Mutating a minibinder against bacterial NADH-quinone oxidoreductase subunit C

The surface that the binder covers on NADH-quinone oxidoreductase subunit C is built largely from loops, with contributions from a strand and from helices. It mixes aromatic rings, leucines and prolines with polar and charged side chains. Every structure and binding effect described here is computed rather than measured.

Target sequence: MTLEDIFKKLKEKFQDGVLELKIPDEKYKGDAFIMIDAKKNHAVLKYLKEEASLLFDNLLCISGVDYKDYFSVVYHLHSYTHLHKVVIKVHLQERENPKLDSAFDLWKGANWLEREIFDILGIHFSNHPDLRRILLPDDWEGYPLRKDYKTQETWHGIKVGM

Starting binder sequence: SWDEKFDKILKQLYNMFKEAASDDEKIRKKVIKKLEAIYEKYEGELKKVFEEGGDSEEADEAAQRLIQKFLREELKAIREAANQ

The binder is an 84-residue helical protein that initially has no reliable modelled position on the target. Each mutant is compared with the parent sequence, meaning the best design so far.

1. The first mutant changes I to M at position 9 and E to R at position 19, both in helix 1, where the original contacts are undefined. The pair is predicted to be tolerated, without gain, and is not kept. The mutant does adopt a defined position, with M9 against target P144 and L145 and R19 against target I158, so plausible contacts alone need not improve a design.

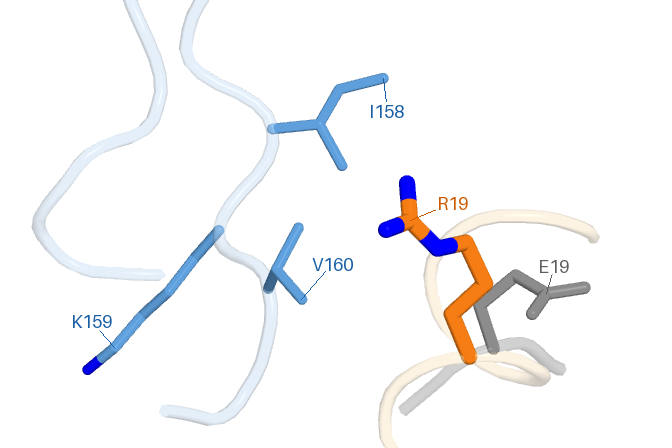
E to R at position 19 is shown with target I158, K159 and V160, the old side chain in gray, the new in orange and the target residues in blue. These views use one predicted model apiece and draw its polar contacts as dashes; a bond that most other predictions lack is treated as absent in the text.

2. In helix 3, E to W at position 57 is combined with D to E at position 60; neither original residue has an assignable partner. Predicted binding is weaker, and the parent sequence stays. One mutation trades a charge for a bulky ring and the other lengthens an acid, but no reliable contacts explain the loss.

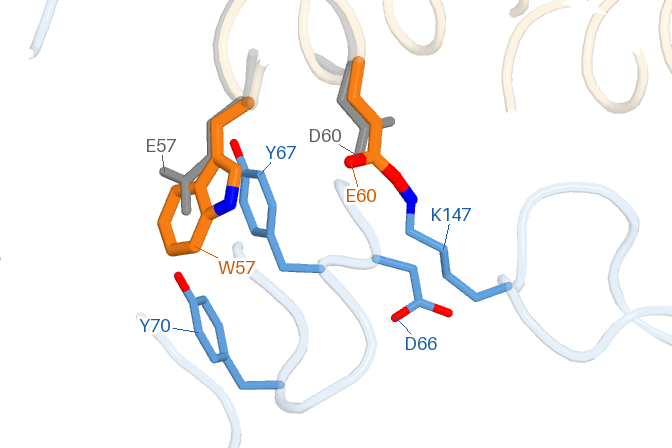
E to W at position 57 and D to E at position 60 appear with target D66, Y67, Y70 and K147.

3. K to A at position 11 and M to K at position 16 move a positive charge along helix 1, between sites with unknown contacts. Predicted affinity is essentially unchanged, and neither mutation is kept. The binder's placement remains uncertain.

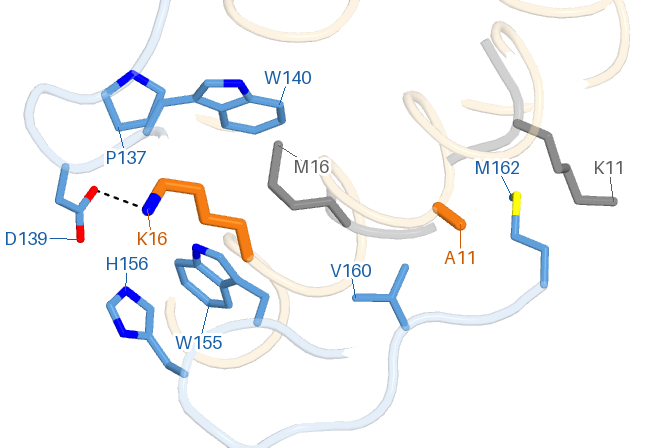
K to A at position 11 and M to K at position 16 are shown with target P137, W140 and W155, the old binder superimposed on the new pose.

4. Two helix 3 residues without established partners change next: E to A at position 61 and R to D at position 79. The result is computed to be neutral, so the parent sequence stands. Removing one charge and reversing another still yields no dependable binding mode.

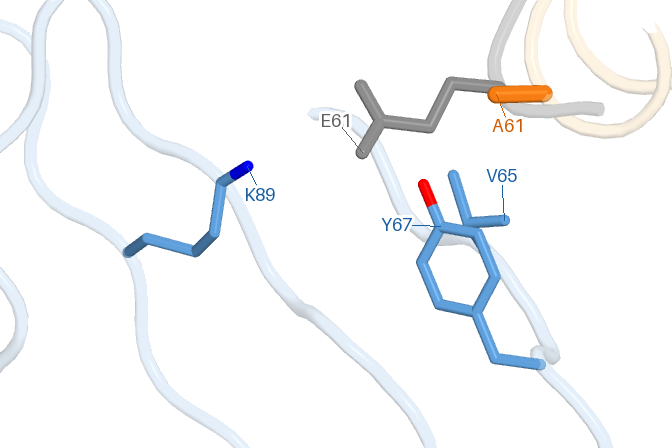
E to A at position 61 appears with target V65, Y67 and K89.

5. M to D at position 16 accompanies E to Y at position 19, in the still unplaced helix 1. The pair is predicted to be damaging and is dropped. Losing a hydrophobic methionine might matter, but lysine was tolerated there in mutant 3, and no trustworthy structure settles the cause.

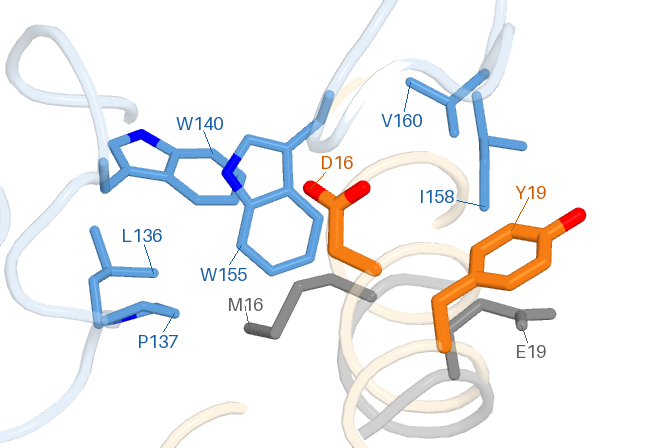
M to D at position 16 and E to Y at position 19 appear with target P137, W140, W155 and I158.

6. E to Q at position 58 and R to E at position 72 alter helix 3 charges whose partners are undetermined. Predicted affinity is lower, and both are discarded. The modelled placement is too uncertain to implicate either the neutralization or the charge reversal.

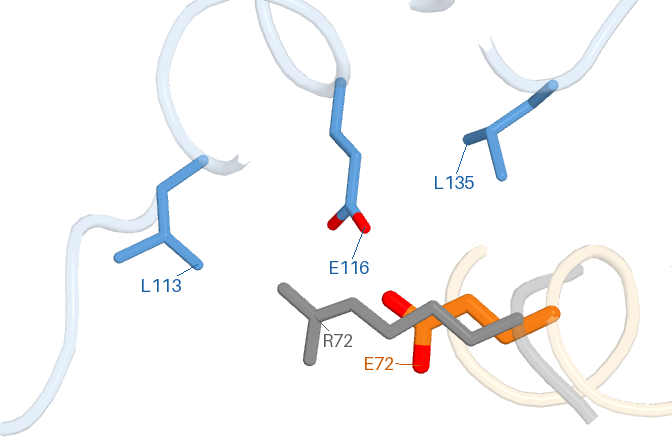
R to E at position 72 is shown with target L113, E116 and L135.

7. This mutant combines E to S at position 57, Q to E at position 64 and R to K at position 72, all helix 3 sites without defined contacts. The set is computed to be unfavorable and is not kept. No reliable interface emerges to show why, although positions 57 and 72 have now each figured in two losses.

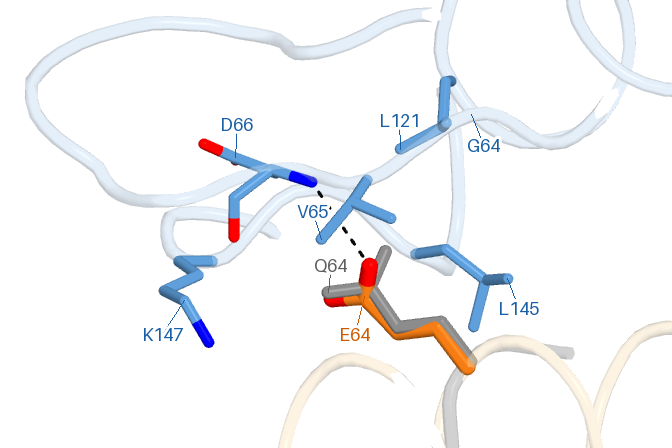
Q to E at position 64 appears with target V65, D66, L145 and K147.

8. L to V at position 13 shortens a hydrophobic side chain in helix 1, and D to N at position 60 neutralizes an acid in helix 3; their earlier contacts are unknown. Together they are predicted to destabilize the complex, leaving the starting design as the parent sequence. The mutant cannot be placed reliably either, so the cause stays open.

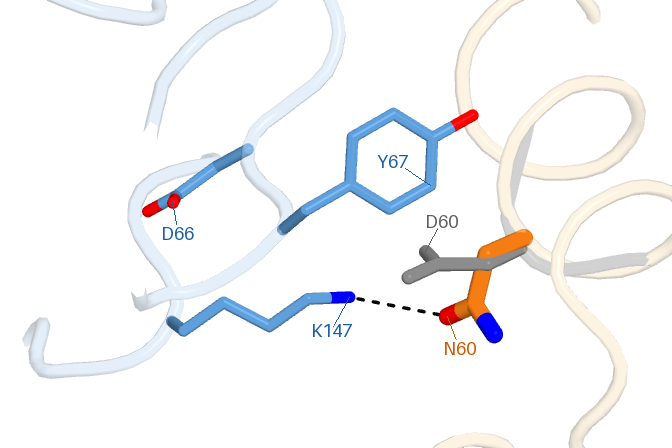
D to N at position 60 is shown with target D66, Y67 and K147.

9. Helix 1, with no settled contacts in the parent sequence, receives K to R at position 5, Q to E at position 12 and K to R at position 18. Predicted binding is stronger, and all three are carried forward. The binder now has a defined position. Its E12 lies against target W140, Y149, T151, Q152 and V160, hydrogen bonding to Y149 and the Q152 backbone. Its R5 hydrogen bonds to the backbone of target R146 and rests against the like-charged K147, while binder R18 makes no lasting contact. E12 plausibly contributes most, since carboxylates are good hydrogen bond acceptors, but its effect is not isolated.

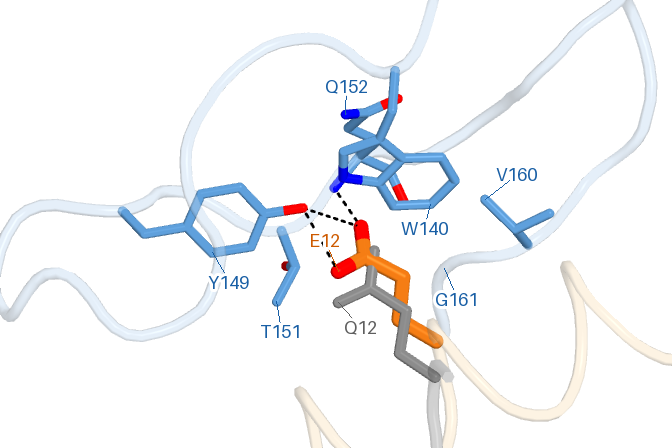
Q to E at position 12 appears with target W140, Y149, T151 and Q152.

10. F to Y at position 6 is paired with A to M at position 20, both in helix 1. The phenylalanine only grazes target L145 and K147, and the alanine has no consistent partner. The pair is predicted to be advantageous and enters the parent sequence. Y6 hydrogen bonds to target K147, and M20 reaches target W155. The added hydroxyl, the longer nonpolar side chain or both may be responsible.

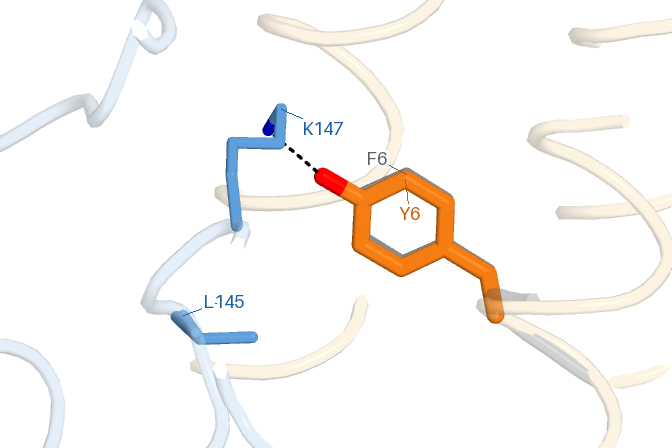
F to Y at position 6 is shown with target L145 and K147.

11. The next helix 1 mutations are E to K at position 4 and E to Q at position 12. E4 has no regular target contact, whereas E12 nestles among target W140, Y149, T151, Q152 and V160. Predicted affinity is lower, and the mutant is set aside. Q12 retains only the contact with target T151 and the hydrogen bond to the Q152 backbone. The lost packing and Y149 bond suggest that glutamate fits better, in agreement with mutant 9, though the charge reversal at position 4 may contribute.

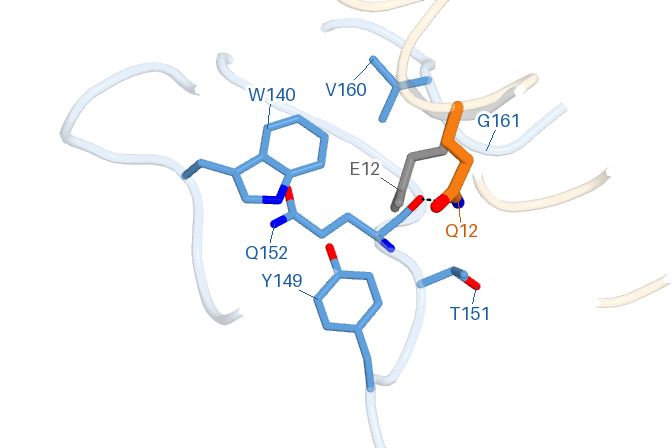
E to Q at position 12 appears with target W140, Y149, T151 and Q152.

12. Helix 3 takes R to L at position 65 and A to E at position 82. R65 brushes target S63, and A82 has no persistent contact. The combination is computed to be favorable and is kept. L65 likewise only brushes S63 and E82 gains no partner, so direct contacts do not explain the improvement.

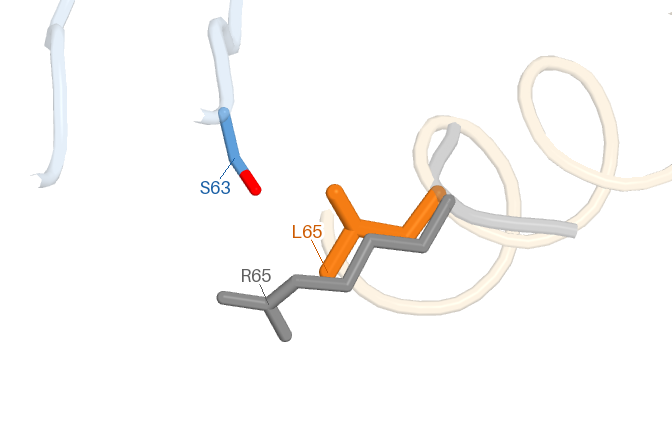
R to L at position 65 is shown with target S63.

13. L to E at position 13, in helix 1, joins E to K at position 61 and L to G at position 75, in helix 3. Beforehand, L13 lightly touches target L136 and W140, E61 packs and hydrogen bonds with target Y67, and L75 rests on target L135. The mutations are predicted to be damaging, and none is kept. E13 lies against target W140, K61 merely skims target V65 and Y67, G75 loses contact, and binder E12 no longer packs against target Q152. A charge in nonpolar surroundings, a lost hydrogen bond and a helix-weakening glycine could each carry a cost.

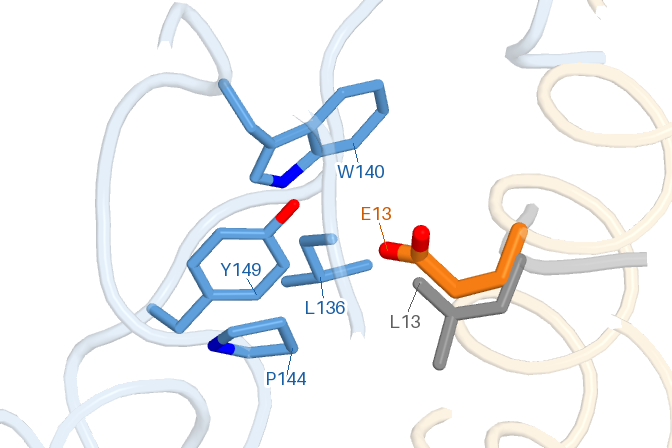
L to E at position 13 appears with target L136, W140, P144 and Y149.

14. Helix 1 now receives F to Y at position 17 and M to R at position 20. In the parent sequence, F17 makes only glancing contact with target L135, as M20 does with target P137 and W155. The pair is predicted to stabilize the complex and is adopted. Both Y17 and R20 hydrogen bond to the backbone of target L135, and binder L13 settles against target P144. This loop probably offers an accessible carbonyl, to which neither old side chain could donate a hydrogen bond.

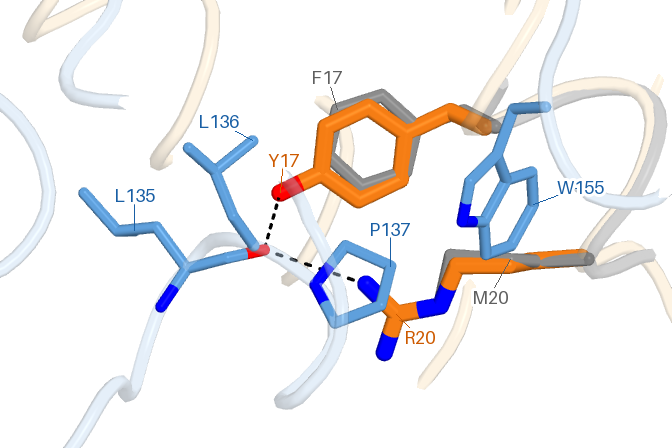
F to Y at position 17 and M to R at position 20 appear with target L135, P137 and W155.

15. This mutant carries W to E at position 2 and R to M at position 20 in helix 1, with Q to A at position 68 in helix 3. W2 leans on target K147, R20 bonds to the target L135 backbone, and Q68 contacts target I120 while hydrogen bonding to the G64 backbone. Predicted affinity is higher, and the mutant becomes the parent sequence. E2 forms a salt bridge with target K147, M20 packs against target P137, and A68 scarcely reaches target I120 and L145. Binder R5 loses a hydrogen bond to the target Y149 backbone and sits near the positive K147. The new charge pair and packing may outweigh the lost hydrogen bonds, but the three mutations cannot be separated.

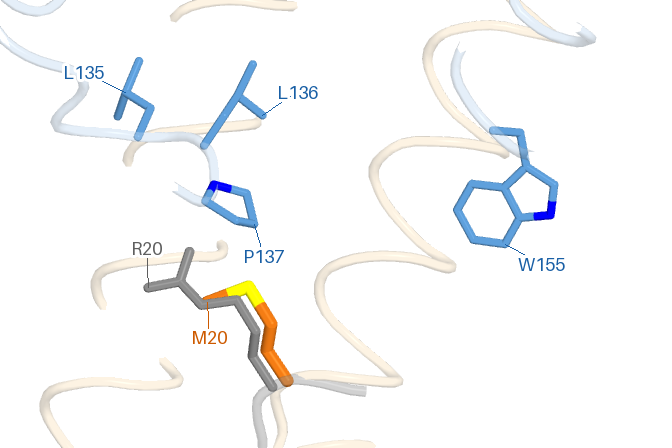
R to M at position 20 is shown with target L135, P137 and W155.

16. K to R at position 26 and I to L at position 38 alter helix 2, where neither residue holds a contact with the target. Predicted binding is much weaker, and both are rejected. The binder no longer has a reliable placement. The old residues' contacts offer no explanation; altered packing among the binder's own helices is one possibility.

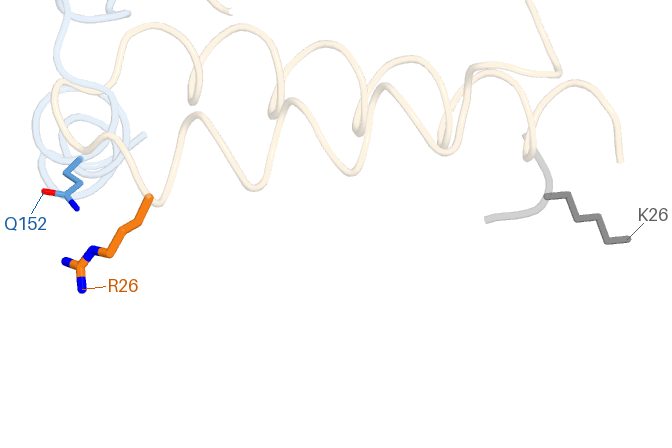
K to R at position 26 appears with target Q152, the mutant superimposed on the pose of the parent sequence.

The best design is mutant 15, whose predicted binding is far stronger than that of the starting design and whose interface is modelled with confidence. It carries the new residues E2, R5, Y6, E12, Y17, R18, M20, L65, A68 and E82.

Final binder sequence: SEDERYDKILKELYNMYREMASDDEKIRKKVIKKLEAIYEKYEGELKKVFEEGGDSEEADEAAQLLIAKFLREELKAIREAENQ

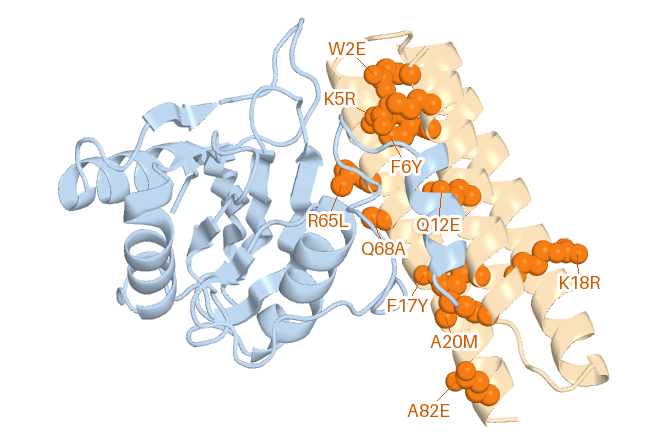
The final complex is shown with the target in pale blue, the binder in pale orange and side chains that differ from the start as orange spheres.

The predictions favor a binder that presents helices 1 and 3, with nonpolar side chains covering the target's loops. Binder I9, L13, M16 and M20 collectively meet target Y149, W140, P144, P137 and W155, while binder I67 meets target L145, and binder L71 and L75 meet target L135.

Around this packing, they favor matched polar groups: glutamate at position 12 for target Y149, tyrosine at 17 for the target L135 backbone, and tyrosine at 6 with acids at 2 and 60 for target K147. Helix 3 also retains E57 and E61 against target Y67, Q64 against target V65 and the D66 backbone, and R72 in a salt bridge with target E116.

Because the mutations come in groups, these individual preferences remain inferences. The predictions argue against neutralizing E12, placing an acid at position 13 or 16, reducing L75 to glycine, or disturbing the charged residues at 57, 60 and 72. Even conservative mutations in helix 2, outside the interface, call for caution.